A binder at this site had to cover an exposed, partly greasy helix while satisfying the charged and polar groups beside it. The target, a nucleotidyltransferase domain-containing protein from Arcicella, presented aliphatic and tyrosine side chains among basic residues, next to a strand with available backbone groups and several nearby carboxylates.

Target sequence: MVDKAFIIKDFTETMKNHYGDRLSKIILYGSYARGDFNEESDIDFLVLLNDEEVRTSKEILNTYKLLYHLTLENNIEISLSAASQKKYELATKAFYRFIKNEGITVYE

Starting minibinder, 74 residues: MLSKKEKIEKAFEKKILKAVKKIAKKDPHRAEKKLQKALRRHQKALIKKYGFSPKEAEDLIQKVAKTIAKILDQ

This is the structural model for those sequences.
């Protein structure tokens, strides 16, 4: 059984421990934020960092083991995207506009 | 002379680095899930094709991921 609240807590604590002071905010988005998820849906998190420059591929690579264990423990695929908090605030791309509209801040 | 594990590690470094470079040319946000899925797919291949234990496969993919992350810092 998938426990959304437990997964959010587990993910949040994992990111806090990994990033420390670099971590600005975590936003849940996608089907889990909208409430229209199914058993095959990923749970989507946007991690906002205080870094001036953020490369999502680097952050995925650096967190791979953590995300893999979270997936196993919770039996759900966890997707990470990462961005600079400052650039996110200024962003107008459709991807970020959807998150600004539908996302749920789970850490700040 | 490289050991069997080192040869496999180098091969997967090439595969994953190629995937990262391809992702960097595309829309990064859509390609993010592809990178994560590729890492998980390669971990499964290490177990099924190369006979790694689950822990050995995990450690190898993590080592490769960290190496590539350092390359991206340069």
């Amino acid at each position: 059984m998938v426990d959304k609240a437990f997964i959010i807590k587990d993910f949040t604590e994992t990111m806090k421990n990994h990033y420390g002071d670099r971590l600005s905010k975590i936003i849940l988005y996608g089907s889990y934020a909208r409430g229209d998820f199914n058993e095959e849906s990923d749970i989507d998190f946007l991690v906002l960092l205080n870094d001036e420059e953020v490369r999502t591929s680097k952050e995925i690579l650096n967190t791979y083991k953590l995300l893999y264990h979270l997936t196993l423990e919770n039996n759900i695929e966890i997707s990470l995207s990462a961005a600079s908090q400052k650039k996110y605030e200024l962003a107008t791309k459709a991807f970020y506009r959807f998150i600004k509209n539908e996302g749920i801040t789970v850490y700040e | 002379m490289l050991s069997k594990k080192e040869k496999i590690e180098k091969a997967f470094e090439k595969k994953i680095l190629k995937a990262v470079k391809k992702i960097a040319k595309k829309d990064p946000h859509r390609a993010e899930k592809k990178l994560q899925k590729a890492l998980r797919r390669h971990q499964k291949a290490l177990i099924k094709k190369y006979g790694f234990s689950p822990k050995e496969a995990e450690d190898l993919i993590q080592k490769v991921a960290k190496t590539i992350a350092k390359i991206l810092d340069q």

The binder met the target mainly through its second and third helices. Each step made replacements in the incumbent, the best design up to that point. All structures and binding effects described here, however believable, were computed rather than measured.

## Step 1: Positions 35 and 36

Binder Leu35 went to Tyr and Gln36 to Glu, both in helix 2. The leucine had rested against target Ser57, Ile60 and Leu61, while the glutamine had touched Ile60 and hydrogen-bonded to the backbone of Ile78 and Leu80.

Per the model, binding moved sharply downward from the starting design, which remained the incumbent. No reliable complex emerged. Glutamate lacks glutamine's amide donor and may have suited the strand poorly, but the tyrosine could also have contributed.

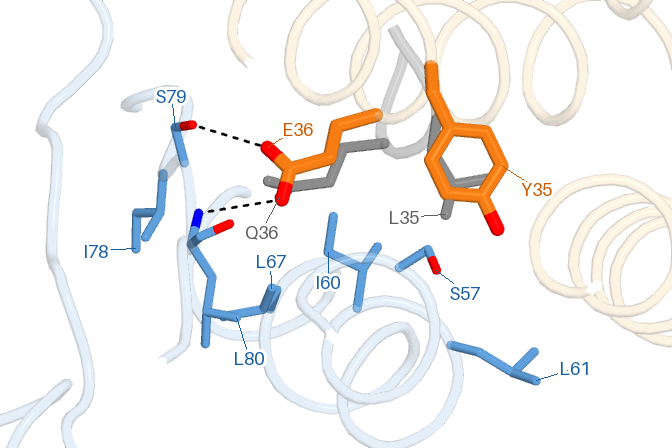
Leu35 to Tyr and Gln36 to Glu near target Ser57, Ile60, Leu61, Ile78 and Leu80, with old side chains gray, new ones orange and target residues blue. These views use one predicted model apiece and draw its polar contacts as dashes; some don't hold up in repeat predictions, and the text doesn't count them.

## Step 2: Positions 16, 58 and 72

The binder replacements were Ile16 to Phe, Glu58 to Asn and Leu72 to Trp. Ile16, in helix 1, had made no lasting target contact. In helix 3, Glu58 had touched target Lys65 and Tyr68 and hydrogen-bonded to His69, while Leu72 had met target Arg55 through packing and a backbone hydrogen bond.

Predicted binding came out much weaker than for the incumbent. The binder could not be placed with confidence, leaving the cause unresolved.

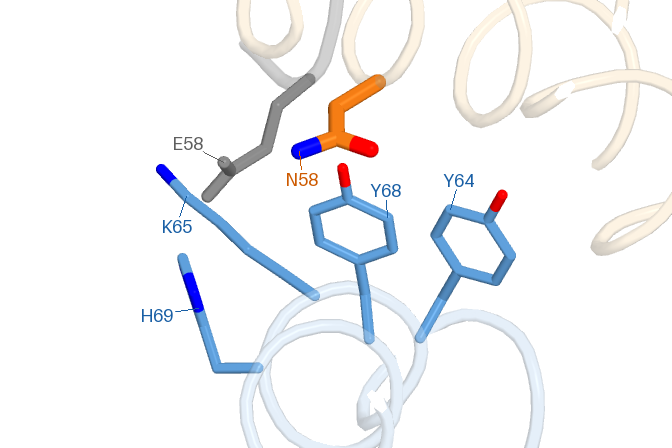
Glu58 to Asn beside target Tyr64, Lys65, Tyr68 and His69.

## Step 3: Positions 29 and 39

In binder helix 2, His29 went to Arg and Leu39 to Phe. The histidine had lain against target Phe95 and Tyr96, the leucine against Leu61 and Tyr64.

The computed verdict was a probable impairment, and a large one. No dependable geometry was available to inspect, although either larger side chain might have crowded the interface.

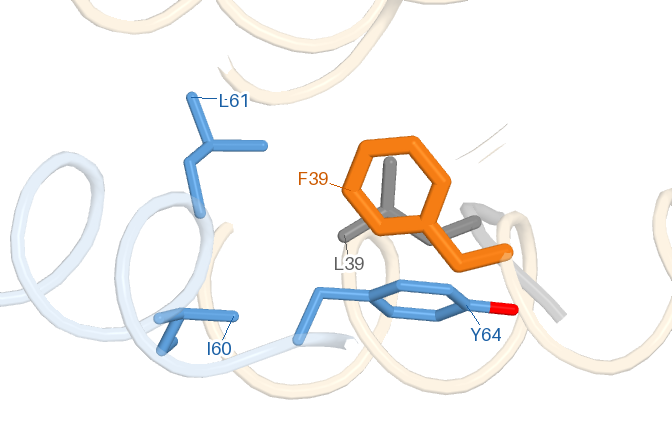
Leu39 to Phe beside target Ile60, Leu61 and Tyr64.

## Step 4: Positions 33, 35 and 58

Binder Lys33 went to Tyr, Leu35 to Phe and Glu58 to Phe. The lysine had formed salt bridges with target Asp42 and Asp44 and touched Ser79. The leucine had covered target Ser57, Ile60 and Leu61, and the glutamate had met Lys65, Tyr68 and His69.

The set seemed to leave predicted affinity intact, and was not kept. The tyrosine hydrogen-bonded to target Asp42, Phe35 retained target Ser57 and Ile60, and Phe58 lay against target Tyr64, Lys65 and Tyr68. Aromatic packing may have offset the lost salt bridges.

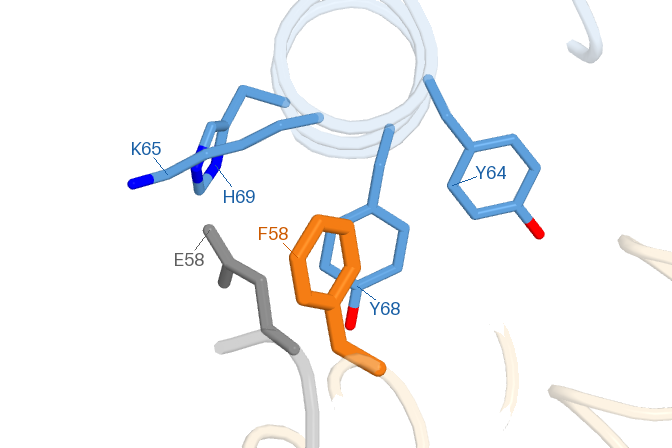
Glu58 to Phe with target Tyr64, Lys65, Tyr68 and His69.

## Step 5: Position 65

The sole replacement was Ala65 to Ile in binder helix 3, where the alanine had touched target Leu61.

The modelled complex seemed far more tightly bound, and this variant became the incumbent. Isoleucine reached target Tyr64 as well as Leu61, suggesting that its branched hydrocarbon filled space that a methyl group had left open. Polar contacts also shifted, with binder Arg40 taking over from Lys33 in the salt bridge to target Asp42.

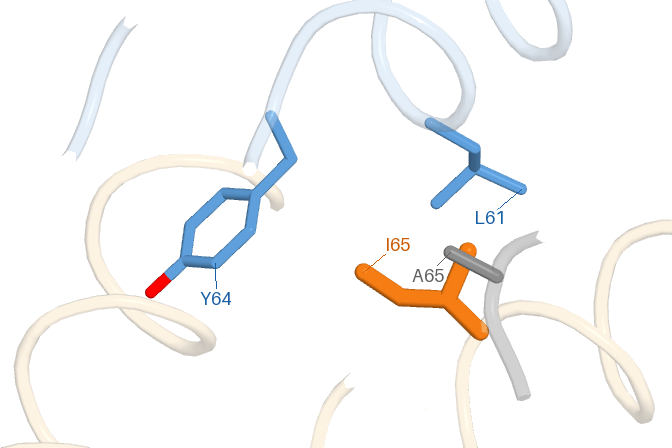
Ala65 to Ile beside target Leu61 and Tyr64.

## Step 6: Position 43

Binder Gln43 went to Lys in helix 2. The glutamine had hydrogen-bonded to target Tyr64 and leaned on Tyr68.

Relative to the incumbent, modelled binding fell steeply, and no trustworthy arrangement of the chains was found. Lysine's side chain cannot accept a hydrogen bond, and its charge is costly to bury, so a neutral amide probably fitted better beside these rings.

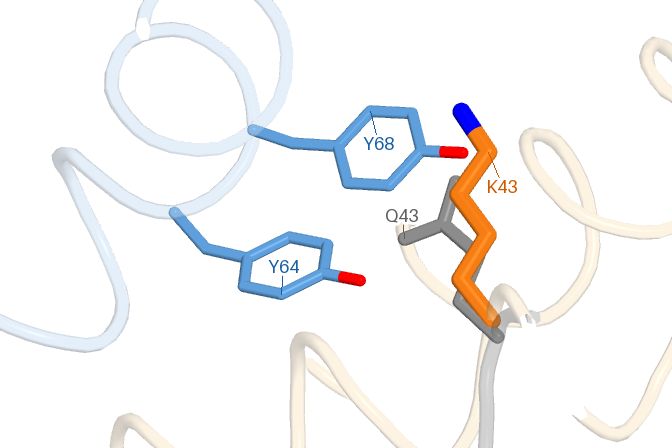
Gln43 to Lys beside target Tyr64 and Tyr68.

## Step 7: Positions 61, 62 and 72

Binder helix 3 received Ile61 to Leu, Gln62 to His and Leu72 to Ile. The old residues had contacted target Tyr64, Lys65 and Arg55 respectively, the last through a backbone hydrogen bond.

Computed binding came out far weaker than for the incumbent. With the binder's placement uncertain, contacts offered no explanation for so large a response to modest chemical changes.

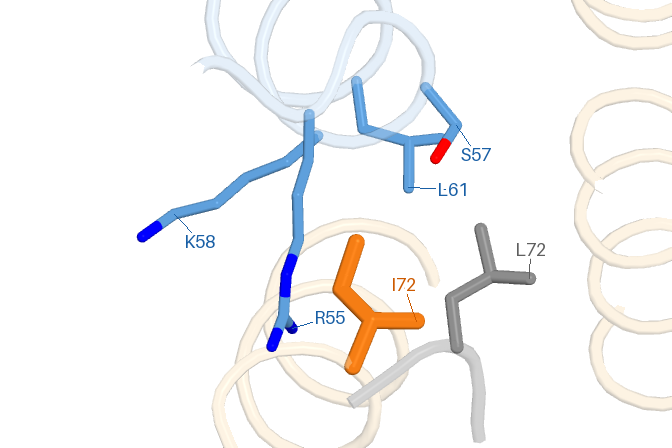
Leu72 to Ile near target Arg55, Ser57, Lys58 and Leu61.

## Step 8: Positions 40 and 73

Binder Arg40 went to Tyr in helix 2, and Asp73 to Asn in the tail. The arginine had paired with target Asp42 and Glu77, contacted Tyr64 and hydrogen-bonded to the Ile78 backbone. The aspartate had paired with target Arg55 and Lys58.

The prediction was a probable improvement, and both replacements were carried forward. Tyr40 preserved the bond to target Ile78 while nestling among Tyr64, Leu67, Tyr68, Thr71, Glu77 and Ile78. Binder Lys33 and Arg41 picked up the salt bridges to target Asp42 and Glu77, and Asn73 only grazed target Arg55. A ring that combined broad packing with a hydrogen bond was a plausible source of the gain, though it was not tested alone.

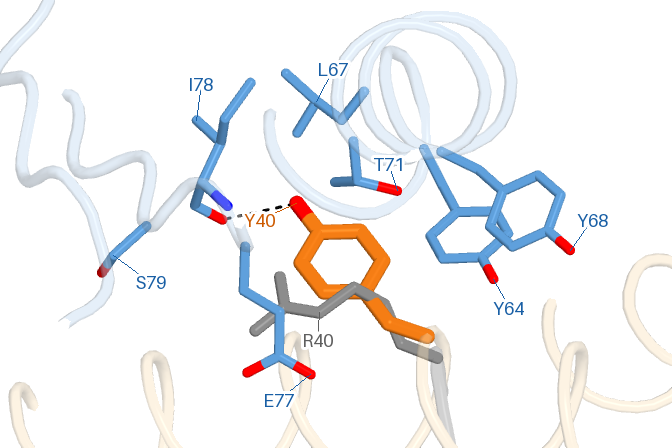
Arg40 to Tyr among target Tyr64, Leu67, Tyr68, Thr71, Glu77 and Ile78.

## Step 9: Positions 35, 65 and 69

The binder replacements were Leu35 to Trp, Ile65 to Ala and Ala69 to Gln. Leu35 and Ala69 had only brushed target Leu61, whereas Ile65 had pressed against target Leu61 and Tyr64.

Together they seemed to enhance predicted affinity, giving a new incumbent. Trp35 covered target Ser57 and Ile60. Gln69, in helix 3, hydrogen-bonded to target Ser57 and lay along Lys58 and Leu61. The restored alanine scarcely reached the target, so bulk at the other positions apparently more than repaid the loss of isoleucine.

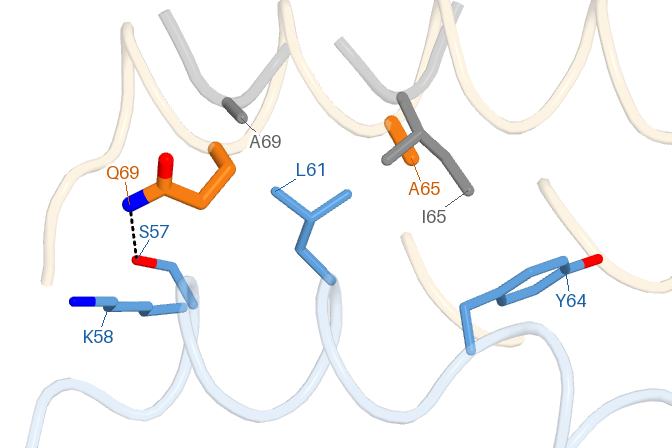
Ala69 to Gln and Ile65 to Ala near target Ser57, Lys58, Leu61 and Tyr64.

## Step 10: Positions 29, 43 and 58

Binder His29 went to Glu, Gln43 to Asn and Glu58 to Gln. On the target, the histidine had touched Phe95, the glutamine had engaged Tyr64 and Tyr68, and the glutamate had formed a salt bridge with Lys65.

The predicted complex seemed much more loosely bound and had no well-defined geometry. The shorter amide may have fallen short of target Tyr64, but its effect could not be separated from the charge changes.

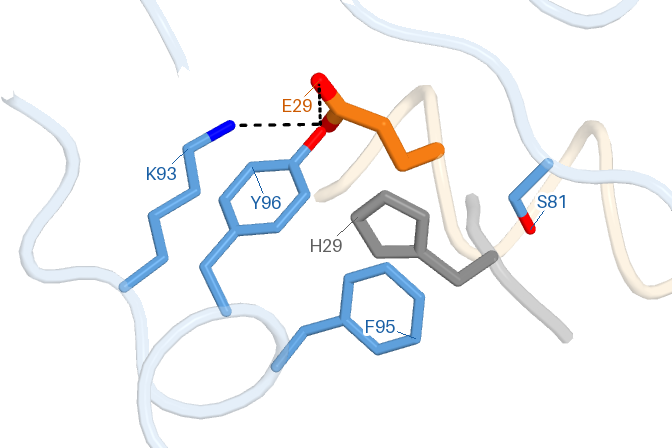
His29 to Glu near target Ser81, Lys93, Phe95 and Tyr96.

## Step 11: Positions 43, 69 and 73

Binder Gln43 went to His, Gln69 to Glu and Asn73 to Asp. Their target partners had been Tyr64 and Tyr68 for the first, Ser57, Lys58 and Leu61 for the second, and Arg55 for the third.

Per the model, binding moved downward from the incumbent. His43 kept the hydrogen bond to target Tyr64, and Asp73 gained a salt bridge to target Arg55. However, hydrogen bonds from binder position 69 to target Ser57 and from binder Glu32 to target Ser81 disappeared, perhaps outweighing the added ion pair.

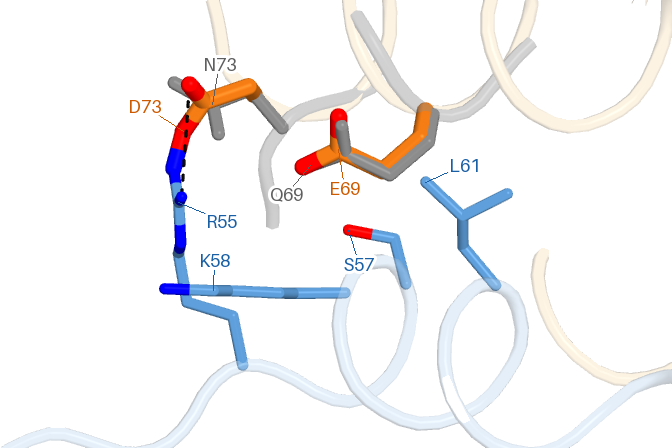
Gln69 to Glu and Asn73 to Asp near target Arg55, Ser57, Lys58 and Leu61.

## Step 12: Position 32

Binder Glu32 went to Lys in helix 2. The glutamate had hydrogen-bonded to target Thr56 and Ser81 and touched Ile60.

Predicted binding came out much weaker than for the incumbent. The lysine found no lasting partner on the target. A carboxylate can accept hydrogen bonds from threonine and serine, a role that the longer, positive side chain presumably could not fill.

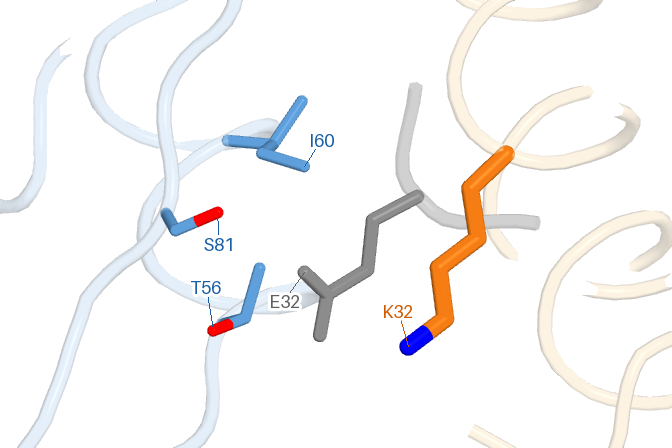
Glu32 to Lys beside target Thr56, Ile60 and Ser81.

## Step 13: Positions 58, 61 and 74

Binder Glu58 went to Leu, Ile61 to Met and the terminal Gln74 to Asn. These had respectively paired with target Lys65, touched Tyr64, and made backbone hydrogen bonds with Thr56 and Ser57.

The computed result was a probable wash, so the incumbent stayed. Leu58 traded the salt bridge for contact with target Tyr64, which Met61 also touched. Asn74 kept the same hydrogen bonds, as might be expected of interactions made through the main chain.

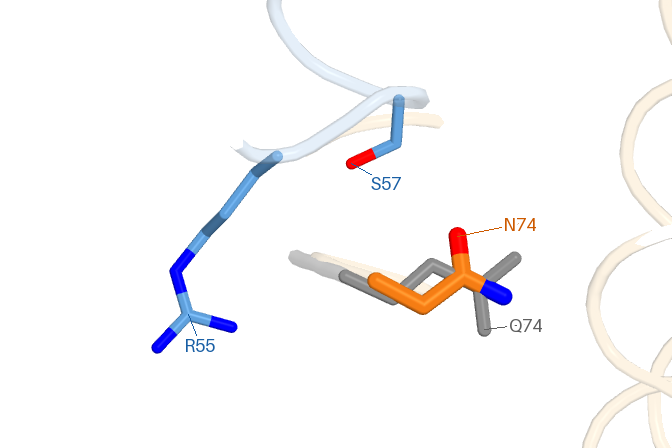
Gln74 to Asn near target Arg55 and Ser57.

## Step 14: Positions 17, 34 and 58

Binder Leu17 went to Ile, Lys34 to Leu and Glu58 to Met, one in each helix. Only the glutamate had consistently contacted the target, at Lys65.

The combination seemed to enhance modelled affinity and was adopted. Met58 stretched across target Tyr64, Lys65 and Tyr68, while the other new residues made no persistent target contact. Flexible nonpolar packing may have helped. Yet phenylalanine had reached the same partners in a set that brought no gain, as the leucine set also had not, so indirect effects of Ile17 or Leu34 remained possible.

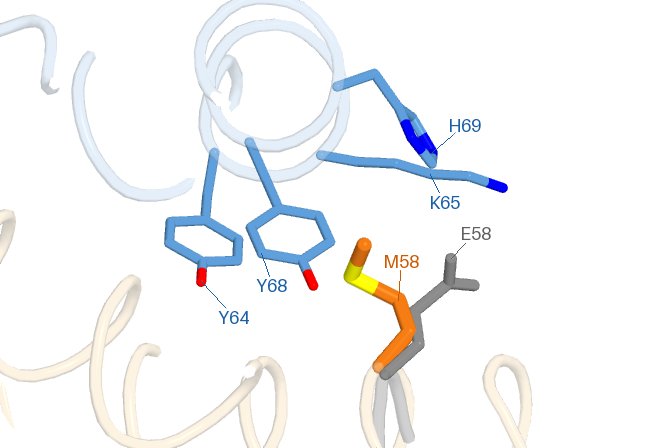
Glu58 to Met beside target Tyr64, Lys65, Tyr68 and His69.

## Step 15: Positions 29, 35 and 44

Binder helix 2 received His29 to Glu, Trp35 to Leu and Lys44 to Glu. On the target, the histidine had met Phe95, the tryptophan Ser57 and Ile60, and the lysine Tyr68 and Leu72.

The modelled complex seemed far more loosely bound. Although Glu29 gained a salt bridge to target Lys93, Leu35 did not reach target Ile60, Glu44 disengaged, and binder Glu32 lost its bond to target Ser81. Reduced packing, and perhaps added negative charge near target Glu77, could have outweighed the new ion pairing.

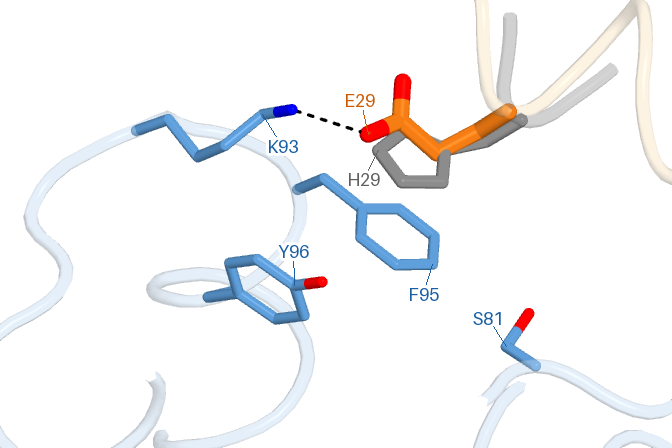
His29 to Glu with target Ser81, Lys93, Phe95 and Tyr96.

## Step 16: Positions 32, 44 and 65

Binder Glu32 went to Lys, Lys44 to Arg and Ala65 to Pro. The glutamate had engaged target Thr56, Ile60 and Ser81, the lysine had rested on Tyr68 and Leu72, and the alanine had skimmed Leu61.

Predicted binding dropped far below the incumbent's. Lys32 touched only target Thr56, Arg44 turned to a salt bridge with target Glu77, and Pro65 added no contact. The reversal at position 32 had already been costly alone, and proline may also have strained helix 3.

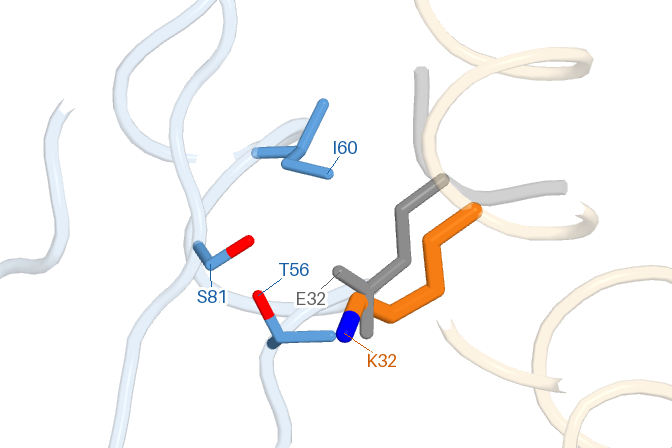
Glu32 to Lys with target Thr56, Ile60 and Ser81.

## The resulting design

The best design came from step 14 and was predicted to bind far better than the start, with a confidently modelled interface. It carried Leu17 to Ile, Lys34 to Leu, Leu35 to Trp, Arg40 to Tyr, Glu58 to Met, Ala69 to Gln and Asp73 to Asn.

Final sequence: MLSKKEKIEKAFEKKIIKAVKKIAKKDPHRAEKLWQKALYRHQKALIKKYGFSPKEAMDLIQKVAKTIQKILNQ

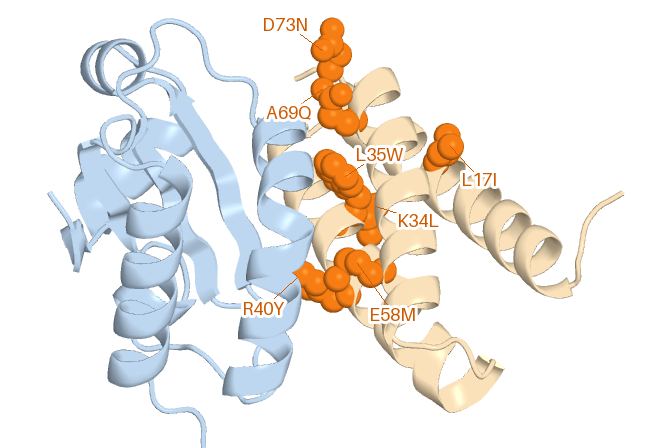
The final complex, with the target pale blue, the binder pale orange and side chains that differ from the start as orange spheres.

Along the target helix, the predictions favored large, uncharged binder side chains: Tyr40 between target Tyr64 and Ile78, Trp35 over target Ile60, Met58 across target Tyr64 and Tyr68, and Gln69 at target Ser57. Each arrived with other replacements, so individual credit remained uncertain. Ile65 helped alone, but a design with Trp35 and Gln69 did better without it.

The favored designs also kept polar anchors: binder Glu32 at target Ser81, Gln36 at the target's strand backbone, and Gln43 at target Tyr64. Binder Lys33 and Arg41 supplied positive partners for target Asp42, Asp44 and Glu77.

The predictions argued most clearly against lysine at binder position 32 or 43. On the weaker evidence of combined replacements, they also discouraged glutamate at 29, 36, 44 or 69 and proline at 65. Overall, they favored broader packing around preserved hydrogen bonds over extra salt bridges gained at their expense.